# Mutating a minibinder against a phenylacetic acid degradation protein

Target sequence: MSIDDLKKQLEQRNSFDRKIGVQINQFEEGNNVLELPVTPYLLNPINTVHGGVYAVLLDTVMGITARTFTDCSLVTVNLNINYLEPTQEGEKMVAKANIIRHGSSLVTAEGEVRDSTGKLLAKATGTFKIMN

Starting binder: SKVSYDVFAEMMVEQGQEALRLSGKSSPKAEAELKSKVSKVDKSLSDAEYAKTVTDVIEANFKKNGVSKGAIRIGKMMLKQVVDIFKENNQ

The predicted pose of the binder on its target:
Amino acid sequence: MSIDDLKKQLEQRNSFDRKIGVQINQFEEGNNVLELPVTPYLLNPINTVHGGVYAVLLDTVMGITARTFTDCSLVTVNLNINYLEPTQEGEKMVAKANIIRHGSSLVTAEGEVRDSTGKLLAKATGTFKIMN
Amino acid sequence: SKVSYDVFAEMMVEQGQEALRLSGKSSPKAEAELKSKVSKVDKSLSDAEYAKTVTDVIEANFKKNGVSKGAIRIGKMMLKQVVDIFKENNQ
């Protein structure tokens, strides 16, 4: 297997986030930032960002942030999202998360999506199960 | 098809250097040392031992360069994706 074939297999394992354009901007304990430029691909029929795109971005940022506090695998148990403002093509969405609580079996987190001006677009809570 | 130790090591170095950059702790010295240390890992080891030793060498580089514990966990997840491909194709 060539290095290029290995790179293709690696990309295919993360293809959903990559295909919609999610970019990891920073890793730190409890301070991870994801960015997503709004392209036409991400829009619903009324030309605002599809609700599912917010869900992917929030699930990913909360999940990555939770993983900075444990060596265990995590699975999403629930994700509760409030969509507060529409976002349109040409904007950049920025997602951040906090850990509310990490216990022995569950991690509870919250997340926010803001545009480049700092306007709050969506807010969520999520629960993640620690897989021992 | 099988993944050679040279191809595996190259991809592990690339992922380790990317993890350093994302952690904010990258430098030309840190990246060069990471590559050099991986290149010196004994290629007569078994697949499992080689993958573990390369992983440990890269993790040690993260620690030496002050990468936070949380960022090390994320970096190790990035490395594990390559290790999983290596194991799946060589078993």

The target is a phenylacetic acid degradation protein from Bacillaceae, and the binder is a 91-residue minibinder. On the target, the site includes an N-terminal helix with nonpolar I3, L6 and L10 alongside K7, R13 and N14. It extends to a strand and loop around F27, and to a helix ending near T68 and D71. The binder approaches mainly with helices 1 and 4.

All structures and binding effects here are computed estimates, untested by experiment. Each mutant is compared with the current lead, initially the starting binder.

## 1. E14W and I74V

Binder E14, in helix 1, forms a salt bridge with target K7, while I74, in helix 4, lies against target F27, I64, R67 and T68. The predicted verdict on this pair is unfavorable, and the starting binder stays.

The mutant has no reliable pose, so its contacts cannot explain the result. Removing a charge partner and shortening a nonpolar side chain could each contribute.

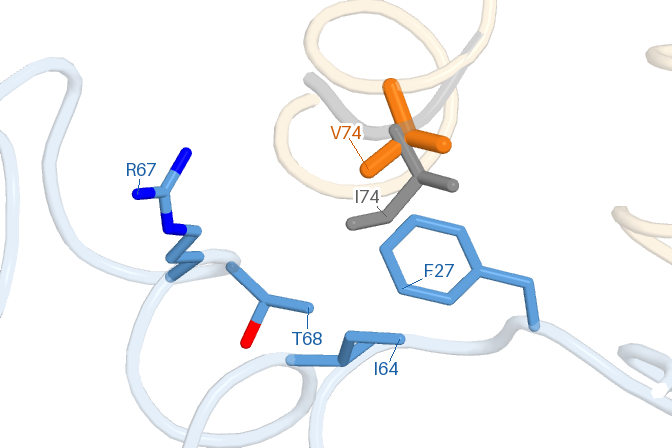
I74V beside target F27, I64, R67 and T68, with the old side chain gray, the new one orange and target residues blue. In every panel, a dashed line is a polar contact in that particular model; the discussion ignores those that don't recur across predictions.

## 2. S1M and G24K

Both are binder loop positions: S1 just grazes target M1, and G24 has no consistent partner. For this binder, the pair is predicted to help binding, and the mutant becomes the current lead.

The new methionine rests against target M1, and K24 reaches target Q26. Binder S23 also gains contact with target F27, and G70 a backbone hydrogen bond to target E29. The longer side chains probably extend the edges of the interface.

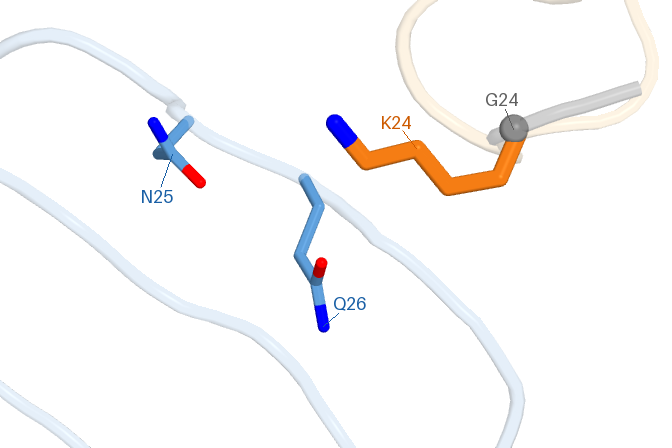
G24K with target N25 and Q26.

## 3. L22Y and I85N

Binder L22, in helix 1, contacts target I24 and F27 and hydrogen-bonds to F27 backbone to backbone. I85, in helix 4, lies against target Q9, L10 and R13. These substitutions sharply reduce predicted affinity and are discarded.

Y22 keeps the leucine's contacts. N85 meets target L6 and L10 and hydrogen-bonds to Q9, but leaves R13. Binder Q81 and V82 lose target L10, and S23 loses target F27. A polar amide may suit this leucine-rich surface poorly, though the tyrosine could share responsibility.

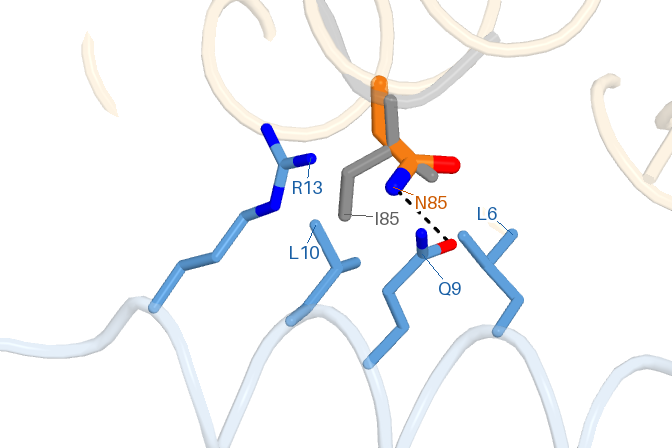
I85N with target L6, Q9, L10 and R13.

## 4. E14S and M78A

Binder E14 pairs with target K7, and M78, in helix 4, leans on target F27. The modeled verdict is unfavorable, so the lead is unchanged.

Neither small replacement holds a target contact, and binder S23 and K24 slip away from target F27 and Q26. The likely cost is a lost salt bridge together with thinner cover over the aromatic ring.

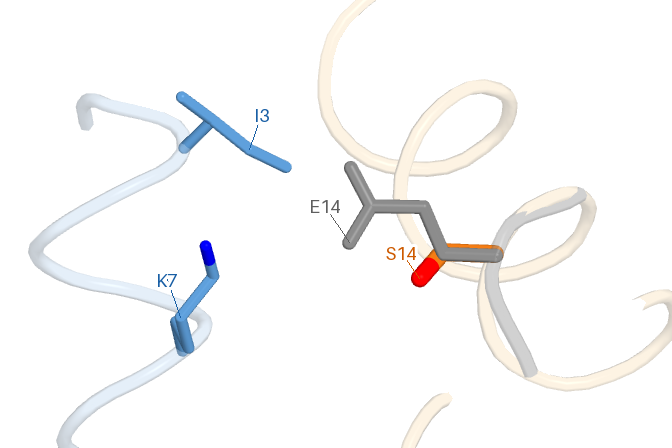
E14S with target I3 and K7.

## 5. M11V and A71S

Binder M11, in helix 1, spans target I3, L6, K7 and L10, while A71, in helix 4, touches target F27. Together the mutations are expected to help binding, and both enter the current lead.

V11 touches only target L6. S71 stays against target F27 and adds a hydrogen bond to its backbone. Binder K24 now reaches target E28, and S68 meets target E29, although G70 loses its bond to that residue. A small hydroxyl that satisfies a loop backbone is a plausible benefit, but its effect is not separated from the valine's.

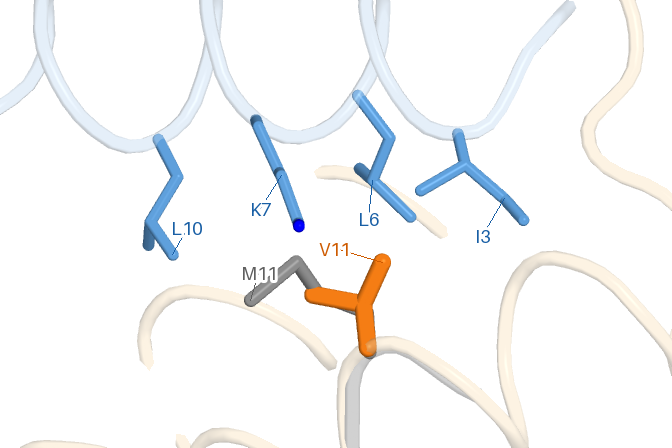
M11V with target I3, L6, K7 and L10.

## 6. E14T and E88L

Binder E14 and E88, the latter in helix 4, form salt bridges with target K7 and R13 respectively. The substitutions greatly reduce computed affinity, and neither is kept.

Both new side chains lack a lasting partner. The basic residues on this target helix appear to favor carboxylates, which threonine and leucine cannot supply.

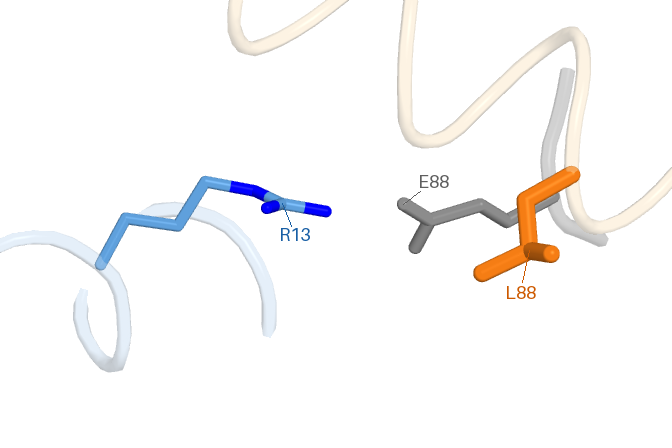
E88L with target R13.

## 7. M1K and K24V

Binder M1 touches the target's own M1, and K24 lies along target Q26 and E28. For this pair the prediction is unfavorable, and the lead stands.

K1 still contacts target M1, while V24 keeps Q26 but loses E28. Valine may lack the reach and positive charge that suit this acidic loop, though the terminal lysine could also matter.

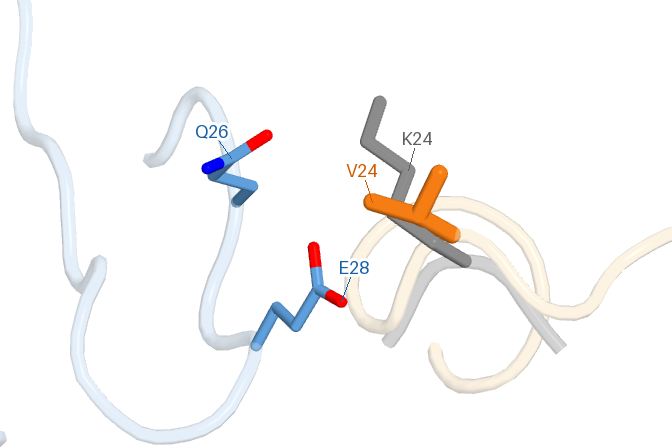
K24V with target Q26 and E28.

## 8. M1S and N61H

Binder M1 rests on target M1, whereas N61, in helix 3, has no regular contact with the target. This pair is predicted to be roughly binding-neutral, so the lead is retained.

S1 only brushes target M1, and H61 stays out of the interface. Unless the effects cancel, the terminal methionine adds little, which suggests that G24K mattered more in mutant 2.

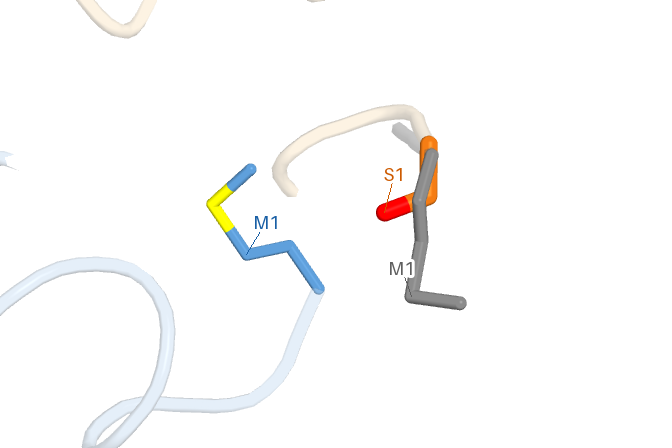
M1S with target M1.

## 9. F8N and E10R

In binder helix 1, F8 makes only glancing contact with target L6, and E10 lies against target I3. These substitutions strongly reduce predicted affinity and are dropped.

No dependable pose emerges, leaving the cause open. F8 might support the binder's own fold, and arginine might be unwelcome near the target's basic helix.

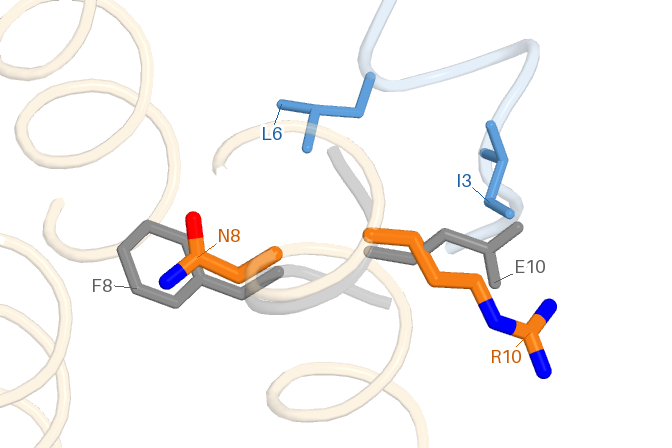
E10R and F8N with target I3 and L6.

## 10. R73E and I74M

Binder R73, in helix 4, hydrogen-bonds to the backbone of target T68, touches T70 and forms a salt bridge with D71. Its neighbor I74 contacts target F27, I64 and T68. The computed verdict is very unfavorable, and the lead stays.

E73 makes no stable contact, and M74 keeps target F27 and I64 but loses T68. Charge reversal is the likelier problem, since glutamate should repel target D71 and cannot donate the hydrogen bond.

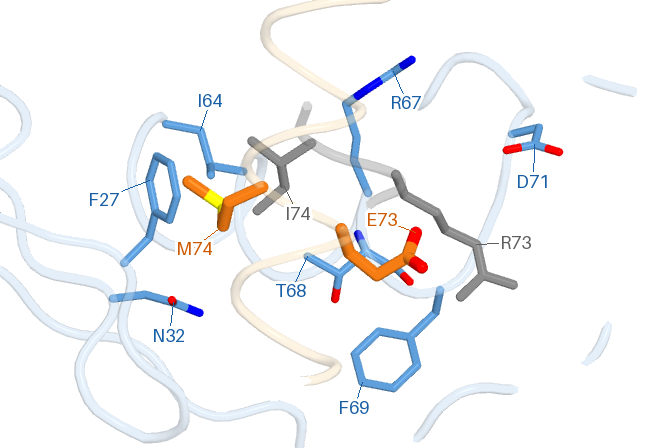
I74M and R73E with target residues including F27, I64, T68 and D71.

## 11. Q81H and V82A

In binder helix 4, Q81 hydrogen-bonds to target N14, and V82 sits against target L10. The pair is expected to hinder binding and is not carried forward.

H81 touches target R13 without the bond to N14, and A82 hardly reaches L10. Losing either the amide's hydrogen bond or the valine's nonpolar bulk could account for this.

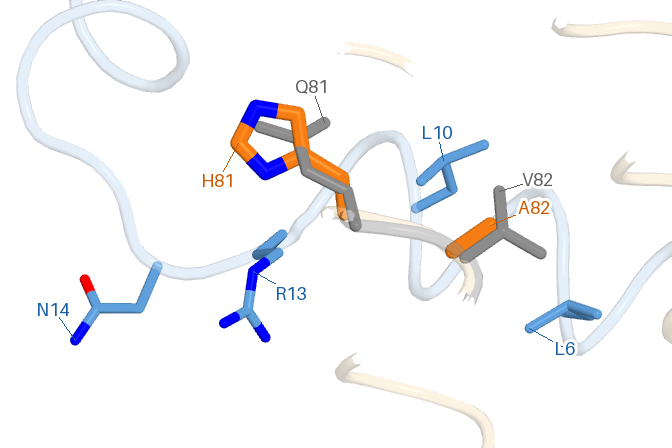
Q81H and V82A with target L6, L10, R13 and N14.

## 12. K24G and I74L

Binder K24 contacts target Q26 and E28, and I74 contacts target F27, I64 and T68. The substitutions reduce modeled affinity, leaving the lead in place.

L74 keeps the isoleucine's partners, whereas G24 retains only a faint contact with target E28. That points toward the missing lysine, consistent with mutant 7, although leucine's different shape is not tested alone.

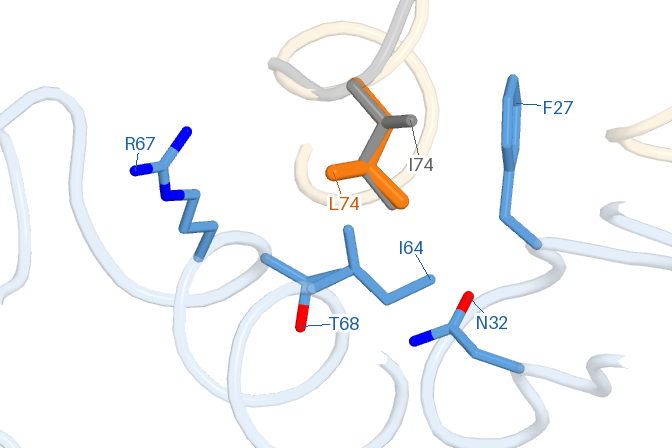
I74L with target F27, N32, I64, R67 and T68.

## 13. R73Q and Q81F

Binder R73 engages target T68, T70 and D71, and Q81 hydrogen-bonds to target N14. The predicted verdict is strongly unfavorable, and both mutations are set aside.

Q73 holds no contact, while F81 lies against target R13 and N14 without a hydrogen bond. Binder S23, K24 and S68 also lose target F27, E28 and E29 respectively. Position 73 may need arginine's charge and reach, but the phenylalanine confounds the comparison.

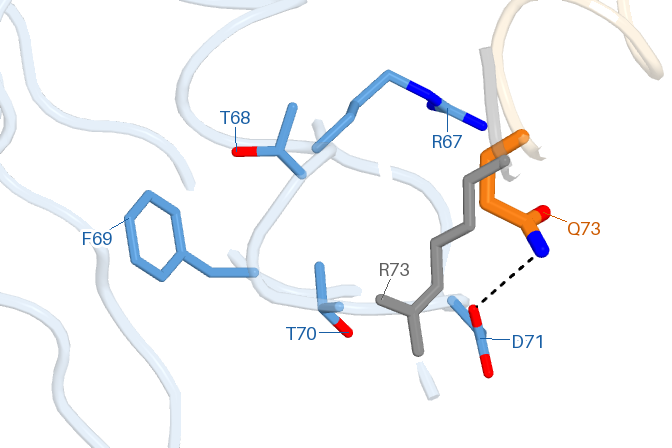
R73Q with target R67, T68, F69, T70 and D71.

## 14. K2H and S23V

Binder K2, in the N-terminal loop, shares a backbone hydrogen bond with target M1. S23, in helix 1, touches target F27. The pair is predicted to hinder binding severely, so the lead is unchanged.

Both replacements preserve those contacts, but binder S71 loses its hydrogen bond and its packing with target F27. The branched valine may crowd this corner and displace the serine, an indirect and uncertain explanation.

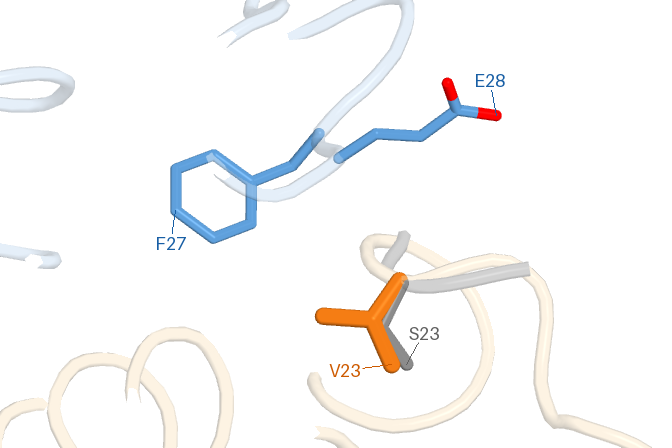
S23V with target F27 and E28.

## 15. E14Y and R73A

Binder E14 and R73 make salt bridges with target K7 and D71, and R73 also bonds to the target T68 backbone. These substitutions greatly reduce expected affinity and are not kept.

Y14 leans on target K7 and A73 on target T68, but the polar interactions are gone. Binder L22 also loses its backbone bond to target F27, and K24 leaves target Q26 and E28. Simple contact seems a poor substitute for complementary charge.

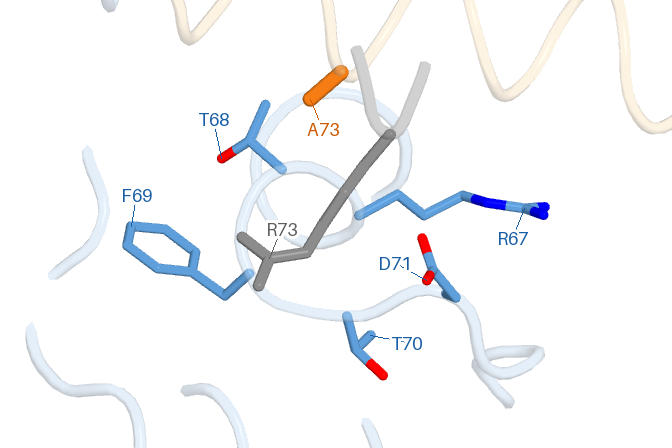
R73A with target R67, T68, F69, T70 and D71.

## 16. L22Y and G70D

Binder L22 lies against target I24, Q26 and F27, with a backbone bond to F27. G70, in helix 4, skims target T68. The computed verdict is heavily unfavorable, and the lead stands.

The complex cannot be modeled with confidence, so any reason is tentative. Aspartate could be repelled by target E29, and tyrosine, also present in mutant 3, may be too bulky here.

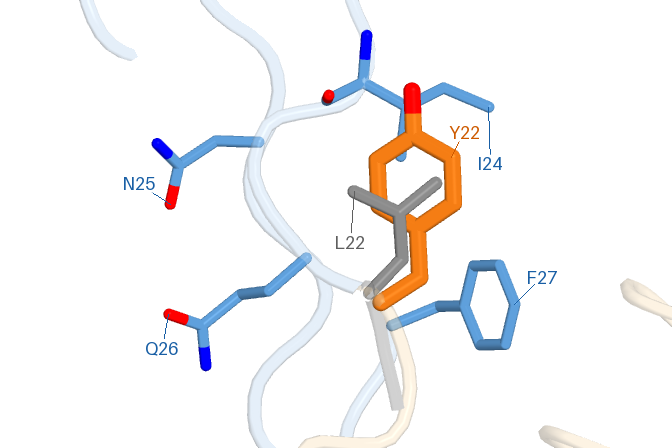
L22Y laid onto the earlier design's pose, with target I24, N25, Q26 and F27.

## 17. G70R and I74L

Binder G70 makes only slight contact with target T68, while I74 sits against target F27, I64 and T68. This pair is predicted to help binding, and the mutant becomes the current lead.

R70 hydrogen-bonds to the backbone of target E29 and G30 and to N31 and T68, and also touches F69. L74 keeps target F27 and T68, exchanging I64 for G30. Binder L22 and S71 gain hydrogen bonds to the backbone of target E28 and G30 respectively, while R73 loses some packing against target D71 but keeps the salt bridge. Arginine's long, donor-rich side chain probably ties the target's loop to its neighboring helix, although leucine may contribute.

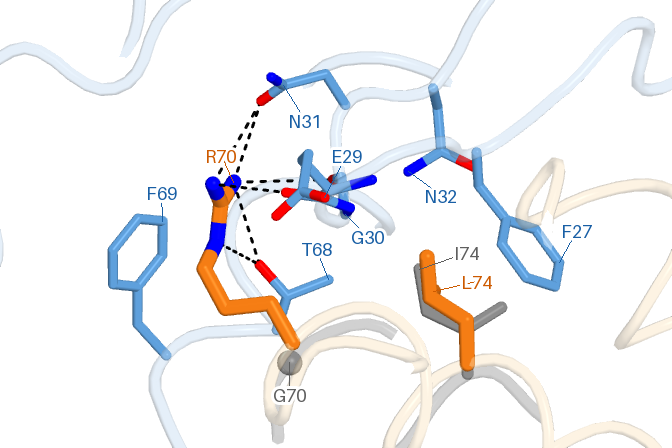
I74L and G70R with target F27, E29, G30, N31, N32, T68 and F69.

## What this target wants from a binder

The best design overall is mutant 17, which carries S1M, M11V, G24K, G70R, A71S and I74L and is predicted to bind far better than the starting binder.

Final binder: MKVSYDVFAEVMVEQGQEALRLSKKSSPKAEAELKSKVSKVDKSLSDAEYAKTVTDVIEANFKKNGVSKRSIRLGKMMLKQVVDIFKENNQ

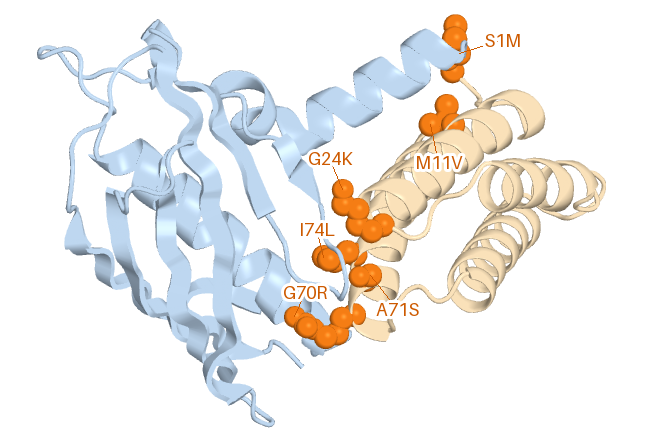
The whole final complex, with the target pale blue, the binder pale orange and side chains that differ from the start as orange spheres.

Because mutations came in pairs, individual preferences remain inferences. Along the target's N-terminal helix, the predictions favor nonpolar binder residues V7, V11, V82 and I85 over target I3, L6 and L10. Around these, they favor acidic E14 and E88 opposite target K7 and R13, and the amide of Q81 for target N14.

Around target F27, they favor aliphatic side chains at binder 22 and 74, methionine at 78, and small serines at 23 and 71. The adjoining acidic surface appears to suit long, basic side chains: binder K24 beside target E28, R70 bonding to the loop backbone, and R73 paired with target D71. Binder positions 1 and 61 seem less important.

The predictions argue against giving up the salt bridges, placing acids at binder 70 or 73, putting tyrosine at 22 or valine at 23, and making the residues over target L10 and F27 much smaller or replacing I85 with a polar side chain.